# Substitutions in a nanobody designed against an archaeal 16S rRNA aminocarboxypropyltransferase

The starting design was a 114-residue nanobody (VHH), modelled against a patch of loops and helices on an archaeal 16S rRNA aminocarboxypropyltransferase. Every statement about binding derives from a predicted interface, so structures and outcomes alike were computed, not measured.

Target sequence: MLYGLHKTIPKKNTAVKLSKRGTLRLHERFTKLPRKGIILEPLCGKVLGPEDHSLLLEERGSIVGLDCSWAQIEDSVQQVMKRTRLKARTLPLLLAANPVNWGKPSKLTTAEAIAASLYLVGNEKQARDLLSAFNWGEQFFVLNKEPLDAYKNANSSKELVDLQFEFFNIERPE

Starting design: QVQLVETGGGLVQPGGSLRLSCTASGFDFSDENMTWYRQAPGKQRELVAVIDSDDDFTNYTDSVRGRFTISRDNTKNMVYLQMNSLKPEDTAVYYCNVEWNKSWGQGTQVTVSS

Co-folded model of the target and the binder:
């Protein structure tokens, strides 16, 4: 089950558009969120990885996307973590394909973040179906094909961290 | 039904200028971000510029930054692309669109050649 948590969201937000299509549920209150699964939190220290496959696939855990406008409210996130069994995860580096931030690492829309999470746990069909609502949706998978496939097949969060450095070729200056 | 009509293309010499226009209908134009894309022969369509619905935010692909300016007129349901200092690599068919629409207009051809 796909969920979006928001506090204030413009009509043009990708999570709002997906909610109107019936592909995710959009909530303003953390008490309405599912009790089991992951919540995508960009500032947490734990990367979504193969350890999460059982939770999302076998235990049928949900994926909860955070709207960026409320992500700065740390108390709200802490309350979510205390009241649910949701595990906070961040995504490995991927390039945005949405028009506002295309080509920028870590600037994913909520729709992109949820689709990447689905891809990483092996639900590629649902990931593509989710982004099919947007004319740039296929480009997200084209742009990130190599990193997405490598991250999906990684054996640990440590390996994922190492892969990020390899794909984004971030060199420490001399 | 969404309709997108691009105009303003043509043949120009390097260093020249063109102004593209896009008339949009079939949706609430003032609520939507609008984008310009381009497609050169044998290449995938690529994003060129985006403008948000409130005219507060614009962004550009690196190869056109500082040379191209996107703008909009919500009263006329139009989006524009002012293209200055044109280069041969800007040669392409240019399209406007809104992100959820998967149909494309005919586009307008821009050719930059001596």
């Amino acid at each position: 089950m796909l969920y979006g948590l928001h506090k204030t969201i413009p009509k043009k937000n990708t999570a709002v558009k997906l909610s109107k299509r019936g592909t995710l549920r959009l909530h303003e209150r953390f008490t309405k969120l599912p009790r089991k699964g992951i919540i995508l939190e960009p500032l947490c220290g734990k990367v979504l990885g193969p350890e999460d496959h059982s939770l999302l696939l076998e235990e049928r855990g949900s994926i909860v996307g955070l709207d960026c406008s409320w992500a700065q409210i740390e108390d709200s996130v802490q309350q979510v973590m205390k009241r649910t069994r949701l595990k906070a995860r961040t995504l490995p580096l991927l390039l945005a394909a949405n028009p506002v931030n295309w080509g920028k690492p870590s600037k994913l829309t909520t729709a992109e973040a949820i689709a990447a999470s689905l891809y990483l746990v092996g639900n590629e069909k649902q990931a593509r179906d989710l982004l099919s609502a947007f004319n740039w949706g296929e480009q997200f998978f084209v742009l990130n094909k190599e990193p997405l496939d490598a991250y999906k097949n990684a054996n640990s969060s440590k390996e994922l961290v190492d892969l990020q450095f390899e794909f984004f070729n971030i060199e420490r200056p001399e | 039904q969404v309709q997108l009509v691009e105009t303003g293309g043509g043949l120009v010499q390097p260093g020249g200028s063109l102004r593209l226009s896009c008339t949009a209908s079939g949706f609430d134009f003032s609520d939507e971000n609008m984008t310009w894309y381009r497609q050169a022969p044998g290449k995938q369509r690529e994003l060129v510029a985006v403008i948000d619905s409130d005219d507060d935010f614009t962004n550009y692909t690196d190869s056109v930054r500082g040379r191209f300016t996107i703008s909009r007129d919500n009263t006329k349901n139009m989006v524009y692309l002012q293209m200055n200092s044109l280069k041969p690599e800007d040669t392409a068919v240019y399209y406007c669109n809104v992100e959820w629409n998967k149909s494309w207009g005919q586009g307008t051809q821009v050719t930059v050649s001596s």

Residues are numbered sequentially along each chain, not by an antibody scheme. In CDR1, Glu32 formed a salt bridge with target Lys17. In CDR2, Ser53 and Asp54 engaged target Lys12, while Phe57 and Asn59 met target Val100. Binder Thr35, Leu47 and Val50 gathered around target Pro99. CDR3 ran along the target from Ser132 to Trp136, its backbone hydrogen-bonding to Asn135, which the binder's framework also reached through Tyr37 and Trp104.

## 1. Mutant S53F

Phenylalanine replaced Ser53 in CDR2, which had hydrogen-bonded to target Lys12. With S53F, predicted binding weakened, and the starting design was retained. The mutant could not be placed reliably on the target. Phenylalanine lacks a hydroxyl, so losing the hydrogen bond may have mattered in this background.

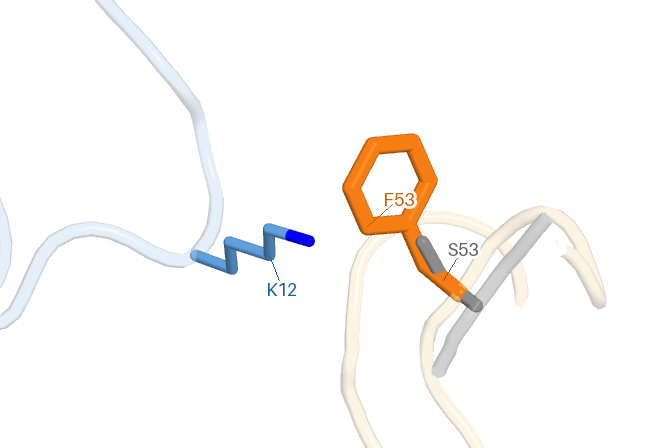
S53F beside target Lys12, with the old side chain in gray, the new one in orange and the target's residues in blue. These views use one predicted model apiece and draw its polar contacts as dashes; only those that persist from model to model count as bonds in the text.

## 2. Mutant D31Q/K102L

Asp31 in CDR1, which had grazed target Lys11 and Lys12, became glutamine, and Lys102 in CDR3, which had hydrogen-bonded to the backbone of target Ser132, became leucine. The predicted interaction with the target benefited, and this mutant became the best design so far.

Gln31 rested against target Lys11 and Leu102 against target Phe134 and Asn135, although binder Leu47 lost contact with target Trp102. Leucine plausibly suited the aromatic Phe134 better than a charged side chain did, but the two substitutions were not separated, so neither can be credited alone.

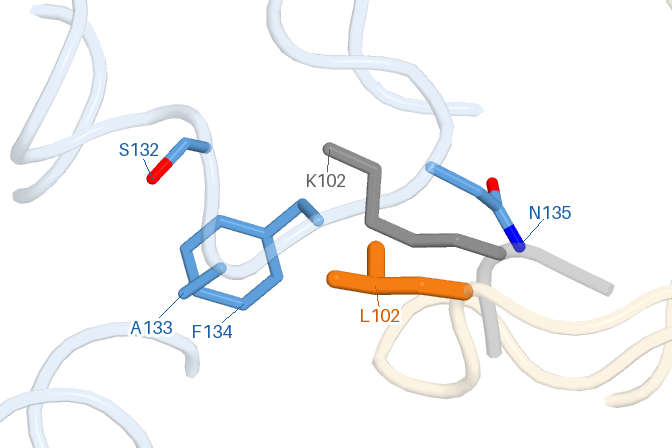
K102L with target Ser132, Ala133, Phe134 and Asn135.

## 3. Mutant D28A

Asp28 in CDR1, then in a salt bridge with target Lys11, was shortened to alanine. The computed affinity showed no real departure from the best design so far, and D28A was not kept. Ala28 had no persistent contact with the target. The bridge thus appeared dispensable, perhaps because exposed ion pairs gain little over hydration by water.

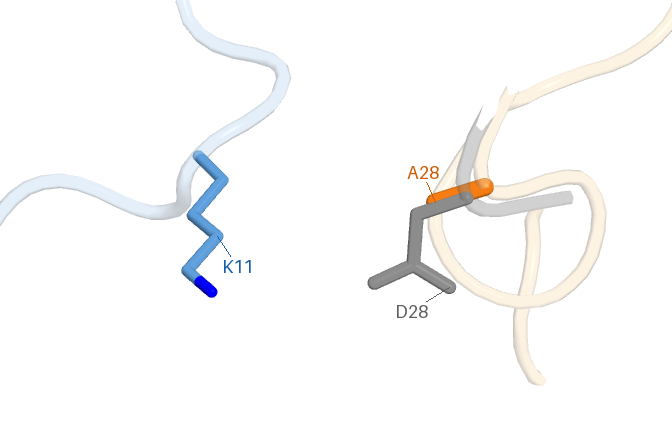
D28A near target Lys11.

## 4. Mutant W100M

Methionine replaced Trp100 in CDR3, which had lain against target Lys17. With W100M, predicted binding improved, and the substitution was carried forward.

Met100 still touched Lys17 and also reached target Arg21, Ala133 and Phe134. Binder Glu99 gained a salt bridge to Lys17 while losing a backbone hydrogen bond to target Asn135, and binder Leu47 regained target Trp102. A flexible, nonpolar chain probably followed this surface, including the aliphatic stems of lysine and arginine, more closely than a rigid indole could.

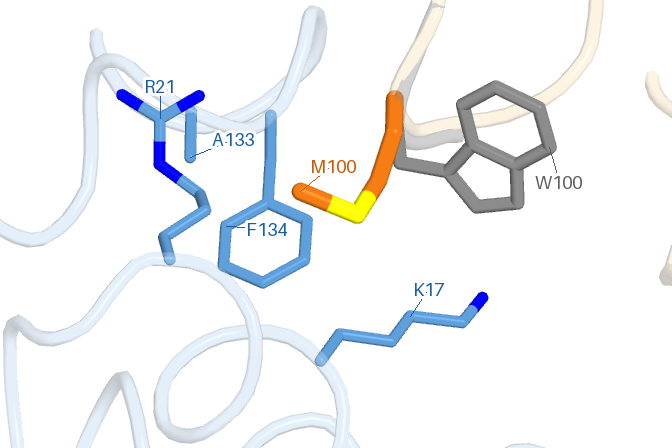
W100M among target Lys17, Arg21, Ala133 and Phe134.

## 5. Mutant V50K

Val50 in CDR2, which had packed against target Pro99 and Val100, became lysine. The modelled interaction suffered severely, and valine was retained. No dependable pose emerged, but the likely cost was that of burying a long, charged side chain against a nonpolar patch.

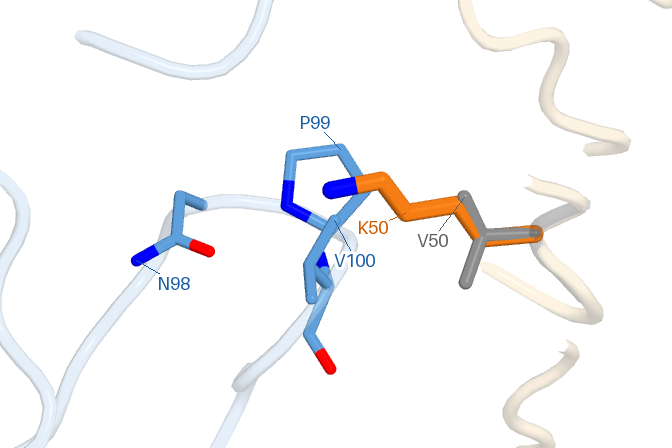
V50K laid onto the earlier design's pose, with target Asn98, Pro99 and Val100.

## 6. Mutant N101M

Asn101 in CDR3, whose backbone had hydrogen-bonded to target Asn135, was exchanged for methionine. Predicted affinity declined steeply from the best design so far, and the mutant was discarded. Its placement was uncertain. A backbone contact does not by itself explain a side-chain preference, though asparagine may have helped to shape the loop.

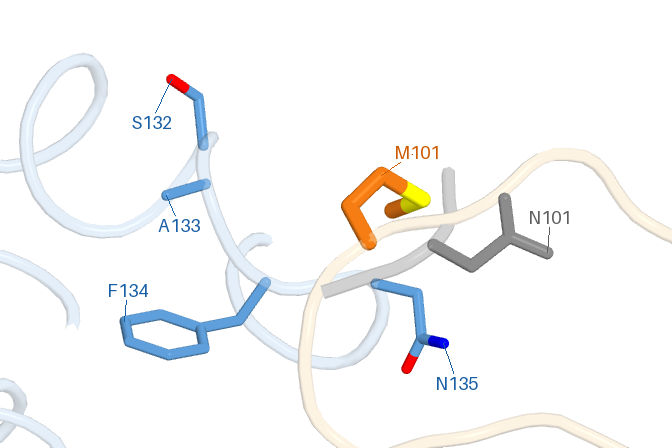
N101M superimposed on the earlier design's pose, beside target Ser132 to Asn135.

## 7. Mutant N33D

Asn33 in CDR1, which had leaned on target Lys12, became aspartate. With N33D, predicted binding weakened greatly, so asparagine stayed.

Asp33 nevertheless formed a salt bridge with Lys12. Binder Gln31 gained a hydrogen bond to target Lys11 and the backbone of binder Glu99 regained its bond to target Asn135, while binder Asn59 lost its bond to target Val100. These contacts do not readily explain so large a decline. One possibility is that another negative charge was costly among the binder's already acidic loops.

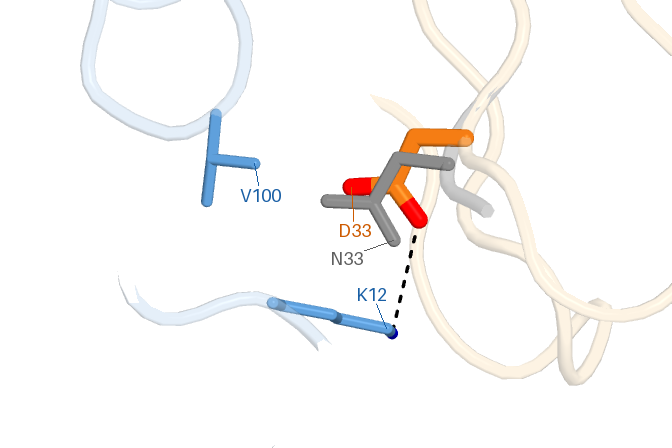
N33D with target Lys12 and Val100.

## 8. Mutant N59S

Serine replaced Asn59 in CDR2, which had hydrogen-bonded to the backbone of target Val100. The predicted interaction was essentially unaffected, and the substitution was not adopted. The shorter Ser59 only brushed Val100, and binder Thr35 lost its contact with target Pro99. The hydrogen bond therefore seemed to contribute little, making its loss an unlikely explanation for N33D.

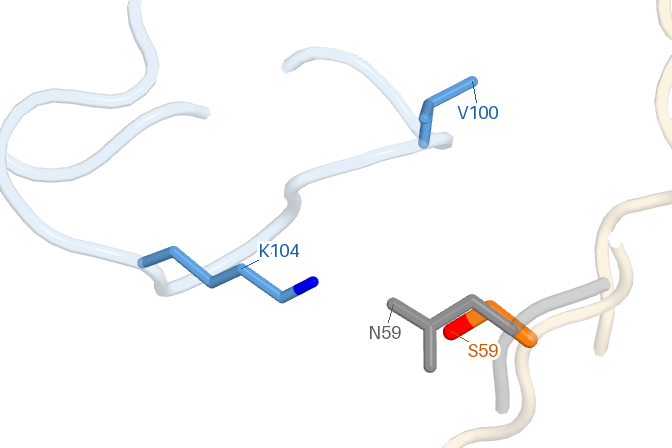
N59S near target Val100 and Lys104.

## 9. Mutant E99T

Glu99 in CDR3 became threonine. On the target, it had formed a salt bridge with Lys17, packed against Phe134, paired backbone to backbone with Asn135 and hydrogen-bonded to Trp136. Computed affinity fell far below that of the best design so far, and glutamate was kept. The mutant had no trustworthy pose. A short, neutral, branched side chain presumably could not reach both Lys17 and Trp136 or replace the charge.

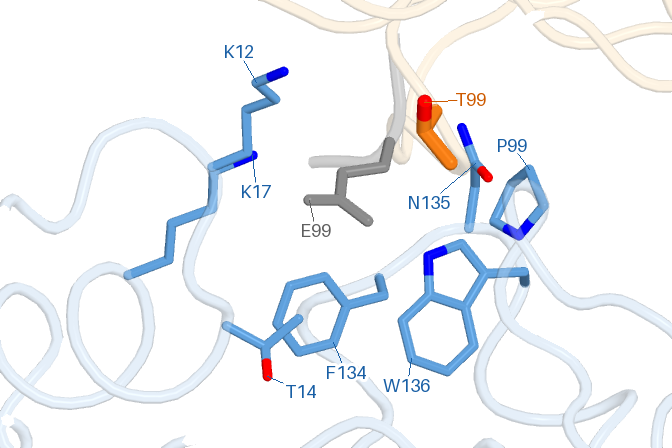
E99T laid onto the earlier design's pose, with target residues including Lys17, Phe134, Asn135 and Trp136.

## 10. Mutant T35L

Thr35 in CDR1, which had sat against target Pro99, was changed to leucine. With T35L, modelled binding weakened sharply, and the mutant was set aside.

Leu35 still touched Pro99, but the surrounding packing shifted. Binder Tyr37 now pressed on target Asn135 and binder Glu99 on target Pro99 and Trp136, while both Glu99 and Leu102 of the binder lost target Phe134. The larger side chain may have pushed CDR3 out of its preferred position.

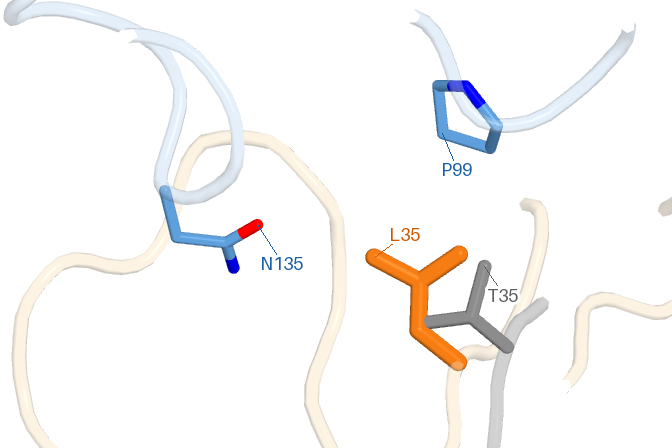
T35L with target Pro99 and Asn135.

## 11. Mutant N97A

Alanine replaced Asn97 in CDR3, which had made only marginal contact with target Asn135. The predicted interaction suffered heavily, and the substitution was dropped. No pose was assigned with confidence. So slight a contact hardly accounts for the result, and asparagine may instead have supported the base of CDR3.

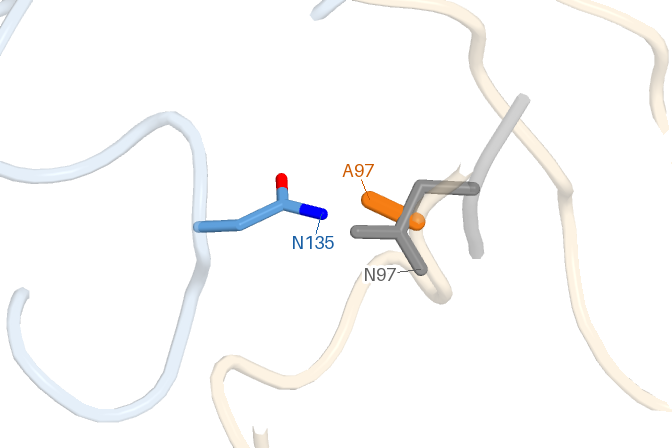
N97A near target Asn135.

## 12. Mutant D52T

Asp52 in CDR2, then in a salt bridge with target Lys12, became threonine. Predicted affinity improved over the best design so far, and D52T joined D31Q, W100M and K102L.

Thr52 gave up the bridge and only skimmed target Val100, so the contacts do not explain the gain. Removing a charge may have eased repulsion among the binder's acidic residues, or lowered the cost of shedding water beside Val100.

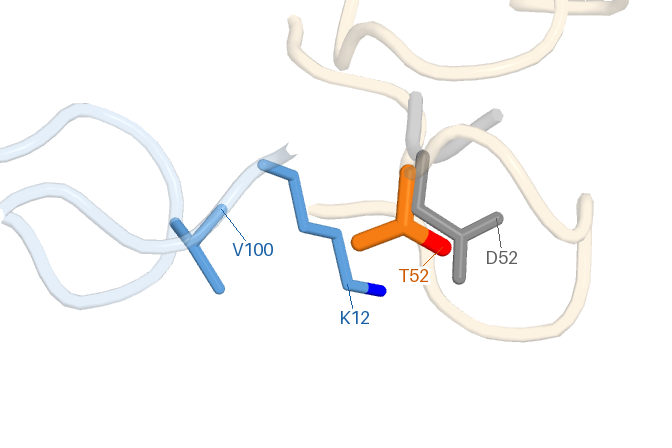
D52T with target Lys12 and Val100.

## 13. Mutant E32D/V98D

Aspartate replaced both Glu32 in CDR1, the salt-bridge partner of target Lys17, and Val98 in CDR3, whose backbone had bonded to target Asn135. The computed interaction suffered greatly, and neither substitution was kept.

Asp32 paired with target Lys12 instead, while Asp98 preserved the backbone bond. Binder Gln31 gained a hydrogen bond to target Lys11, but binder Glu99 and Met100 lost their packing against target Phe134 and Arg21, respectively. The shorter acid may have fallen short of Lys17, or the added charge may have disturbed CDR3; the pair could not distinguish these causes.

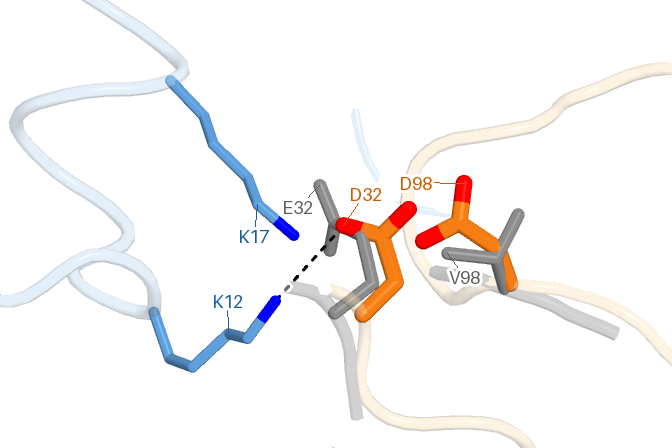
V98D and E32D with target Lys12 and Lys17.

## 14. Mutant V98P

Binder Val98, with its backbone hydrogen bond to target Asn135, was next changed to proline. With V98P, predicted binding weakened, and valine remained. Pro98 kept the bond, leaving no explanation in the contacts. Valine favors an extended backbone, which proline may have maintained less well.

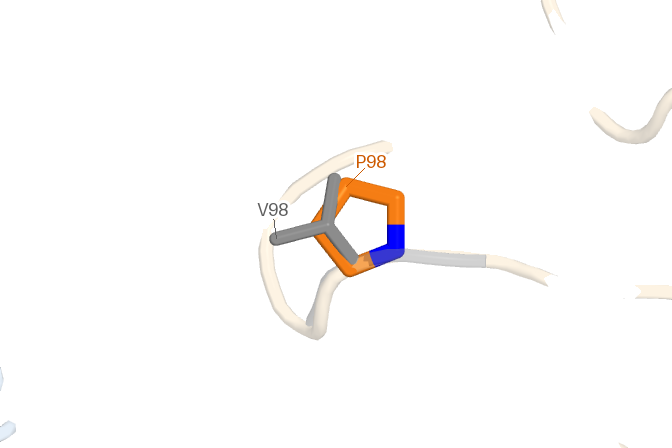
V98P, with no target residue close enough to be drawn.

## 15. Mutant N97Y

Binder Asn97, only lightly in touch with target Asn135, became tyrosine. The modelled interaction suffered badly, and the mutant was not pursued. Its position on the target was unresolved. Since both small alanine and bulky tyrosine fared poorly, this site probably depended on the particular size and polar amide of asparagine.

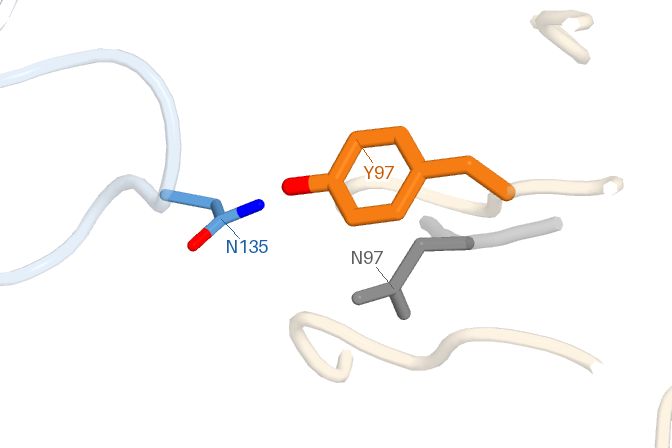
N97Y beside target Asn135.

## 16. Mutant E32I/N33Q

In CDR1, isoleucine replaced Glu32, which had paired with target Lys17, and glutamine replaced Asn33, by then scarcely touching target Lys12 and Val100. Expected affinity dropped far below that of the best design so far, which was retained. No convincing pose was found. Loss of the Lys17 bridge would fit both this mutant and E32D/V98D, but each carried a second substitution that could have been responsible.

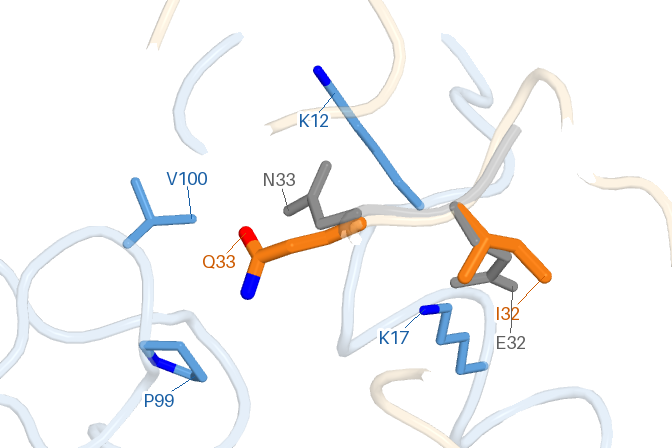
N33Q and E32I overlaid on the earlier design's pose, with target Lys12, Lys17, Pro99 and Val100.

## 17. Mutant S53Y/L102I

Binder Ser53, now only grazing target Lys12, became tyrosine, and binder Leu102, which had rested on target Phe134 and Asn135, became isoleucine. With S53Y and L102I, predicted binding held steady, and neither was carried forward.

Tyr53 packed against Lys12, whereas Ile102 made only glancing contacts from target Ser132 to Asn135. A gain may have offset a loss, or both changes may have been neutral. The earlier S53F result evidently did not mean that position 53 excluded every aromatic ring.

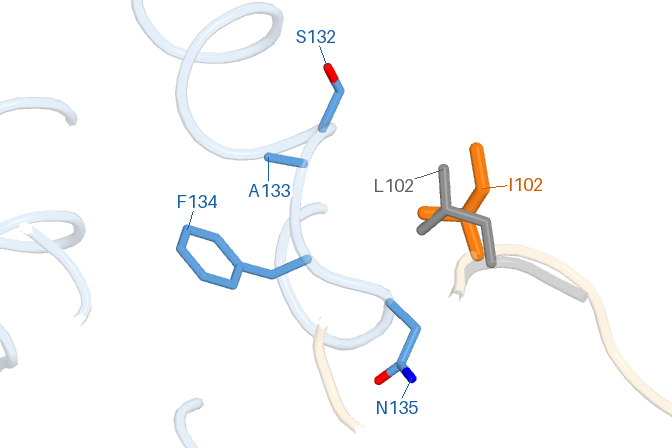
L102I with target Ser132, Ala133, Phe134 and Asn135.

## 18. Mutant N33L

Leucine replaced binder Asn33, which had lain at the edge of contact with target Lys12 and Val100. The predicted interaction was largely unaffected, and asparagine was retained. Leu33 lightly touched target Pro99 and Val100, while binder Val50 lost its packing against Val100. Tolerance of leucine suggested that charge had been the difficulty in N33D, although that mutant still carried Asp52.

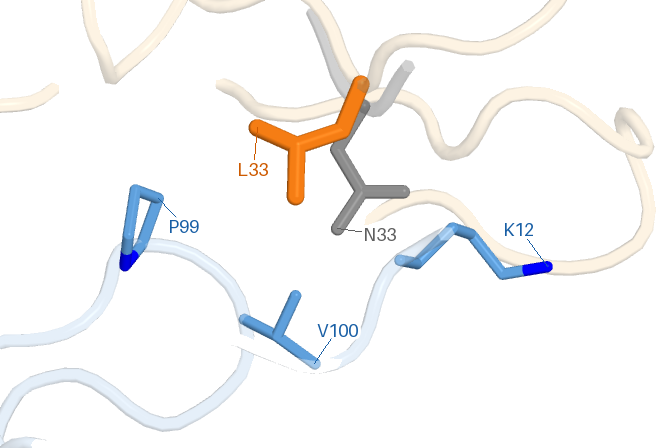
N33L near target Lys12, Pro99 and Val100.

## The final design and the preferences of the target

The best design overall carried D31Q, D52T, W100M and K102L. Its predicted binding was far better than that of the starting design, and its interface was modelled with moderate confidence.

Final design: QVQLVETGGGLVQPGGSLRLSCTASGFDFSQENMTWYRQAPGKQRELVAVITSDDDFTNYTDSVRGRFTISRDNTKNMVYLQMNSLKPEDTAVYYCNVEMNLSWGQGTQVTVSS

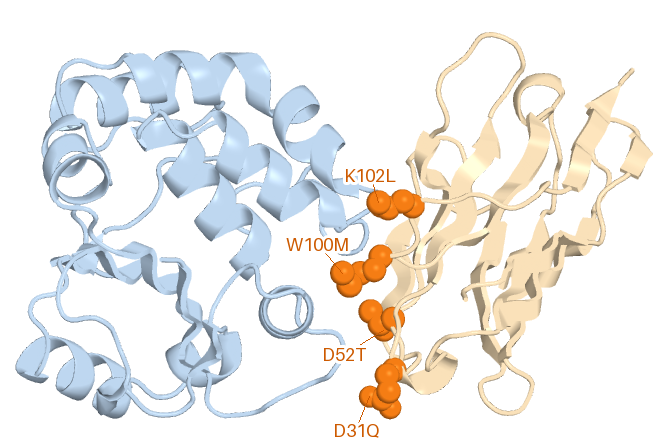
The whole final complex, with the target in pale blue, the binder in pale orange and the side chains that differ from the start as orange spheres.

The predictions favored a CDR3 whose backbone bonded to target Asn135 through positions 98, 99 and 101, with Glu99 reaching target Lys17 and Trp136. They preferred flexible, nonpolar methionine at 100 and accepted leucine or isoleucine at 102, near target Phe134. Binder Asn97, Val98 and Asn101 outperformed every replacement tried, possibly by holding the loop's shape. Against target Pro99 and Val100, the predictions favored compact, uncharged residues, namely Thr35 and Val50. Glutamate at binder position 32 appeared to suit target Lys17, and glutamine at 31 to suit target Lys11, although both inferences rested on paired substitutions.

Binder positions 28 and 59 tolerated smaller side chains. The changes to avoid were extra bulk at 35, a positive charge at 50, a short neutral residue at 99 and proline at 98. Near target Lys12, the predictions favored neutral residues at binder positions 33 and 52, even though aspartate at either could form a salt bridge.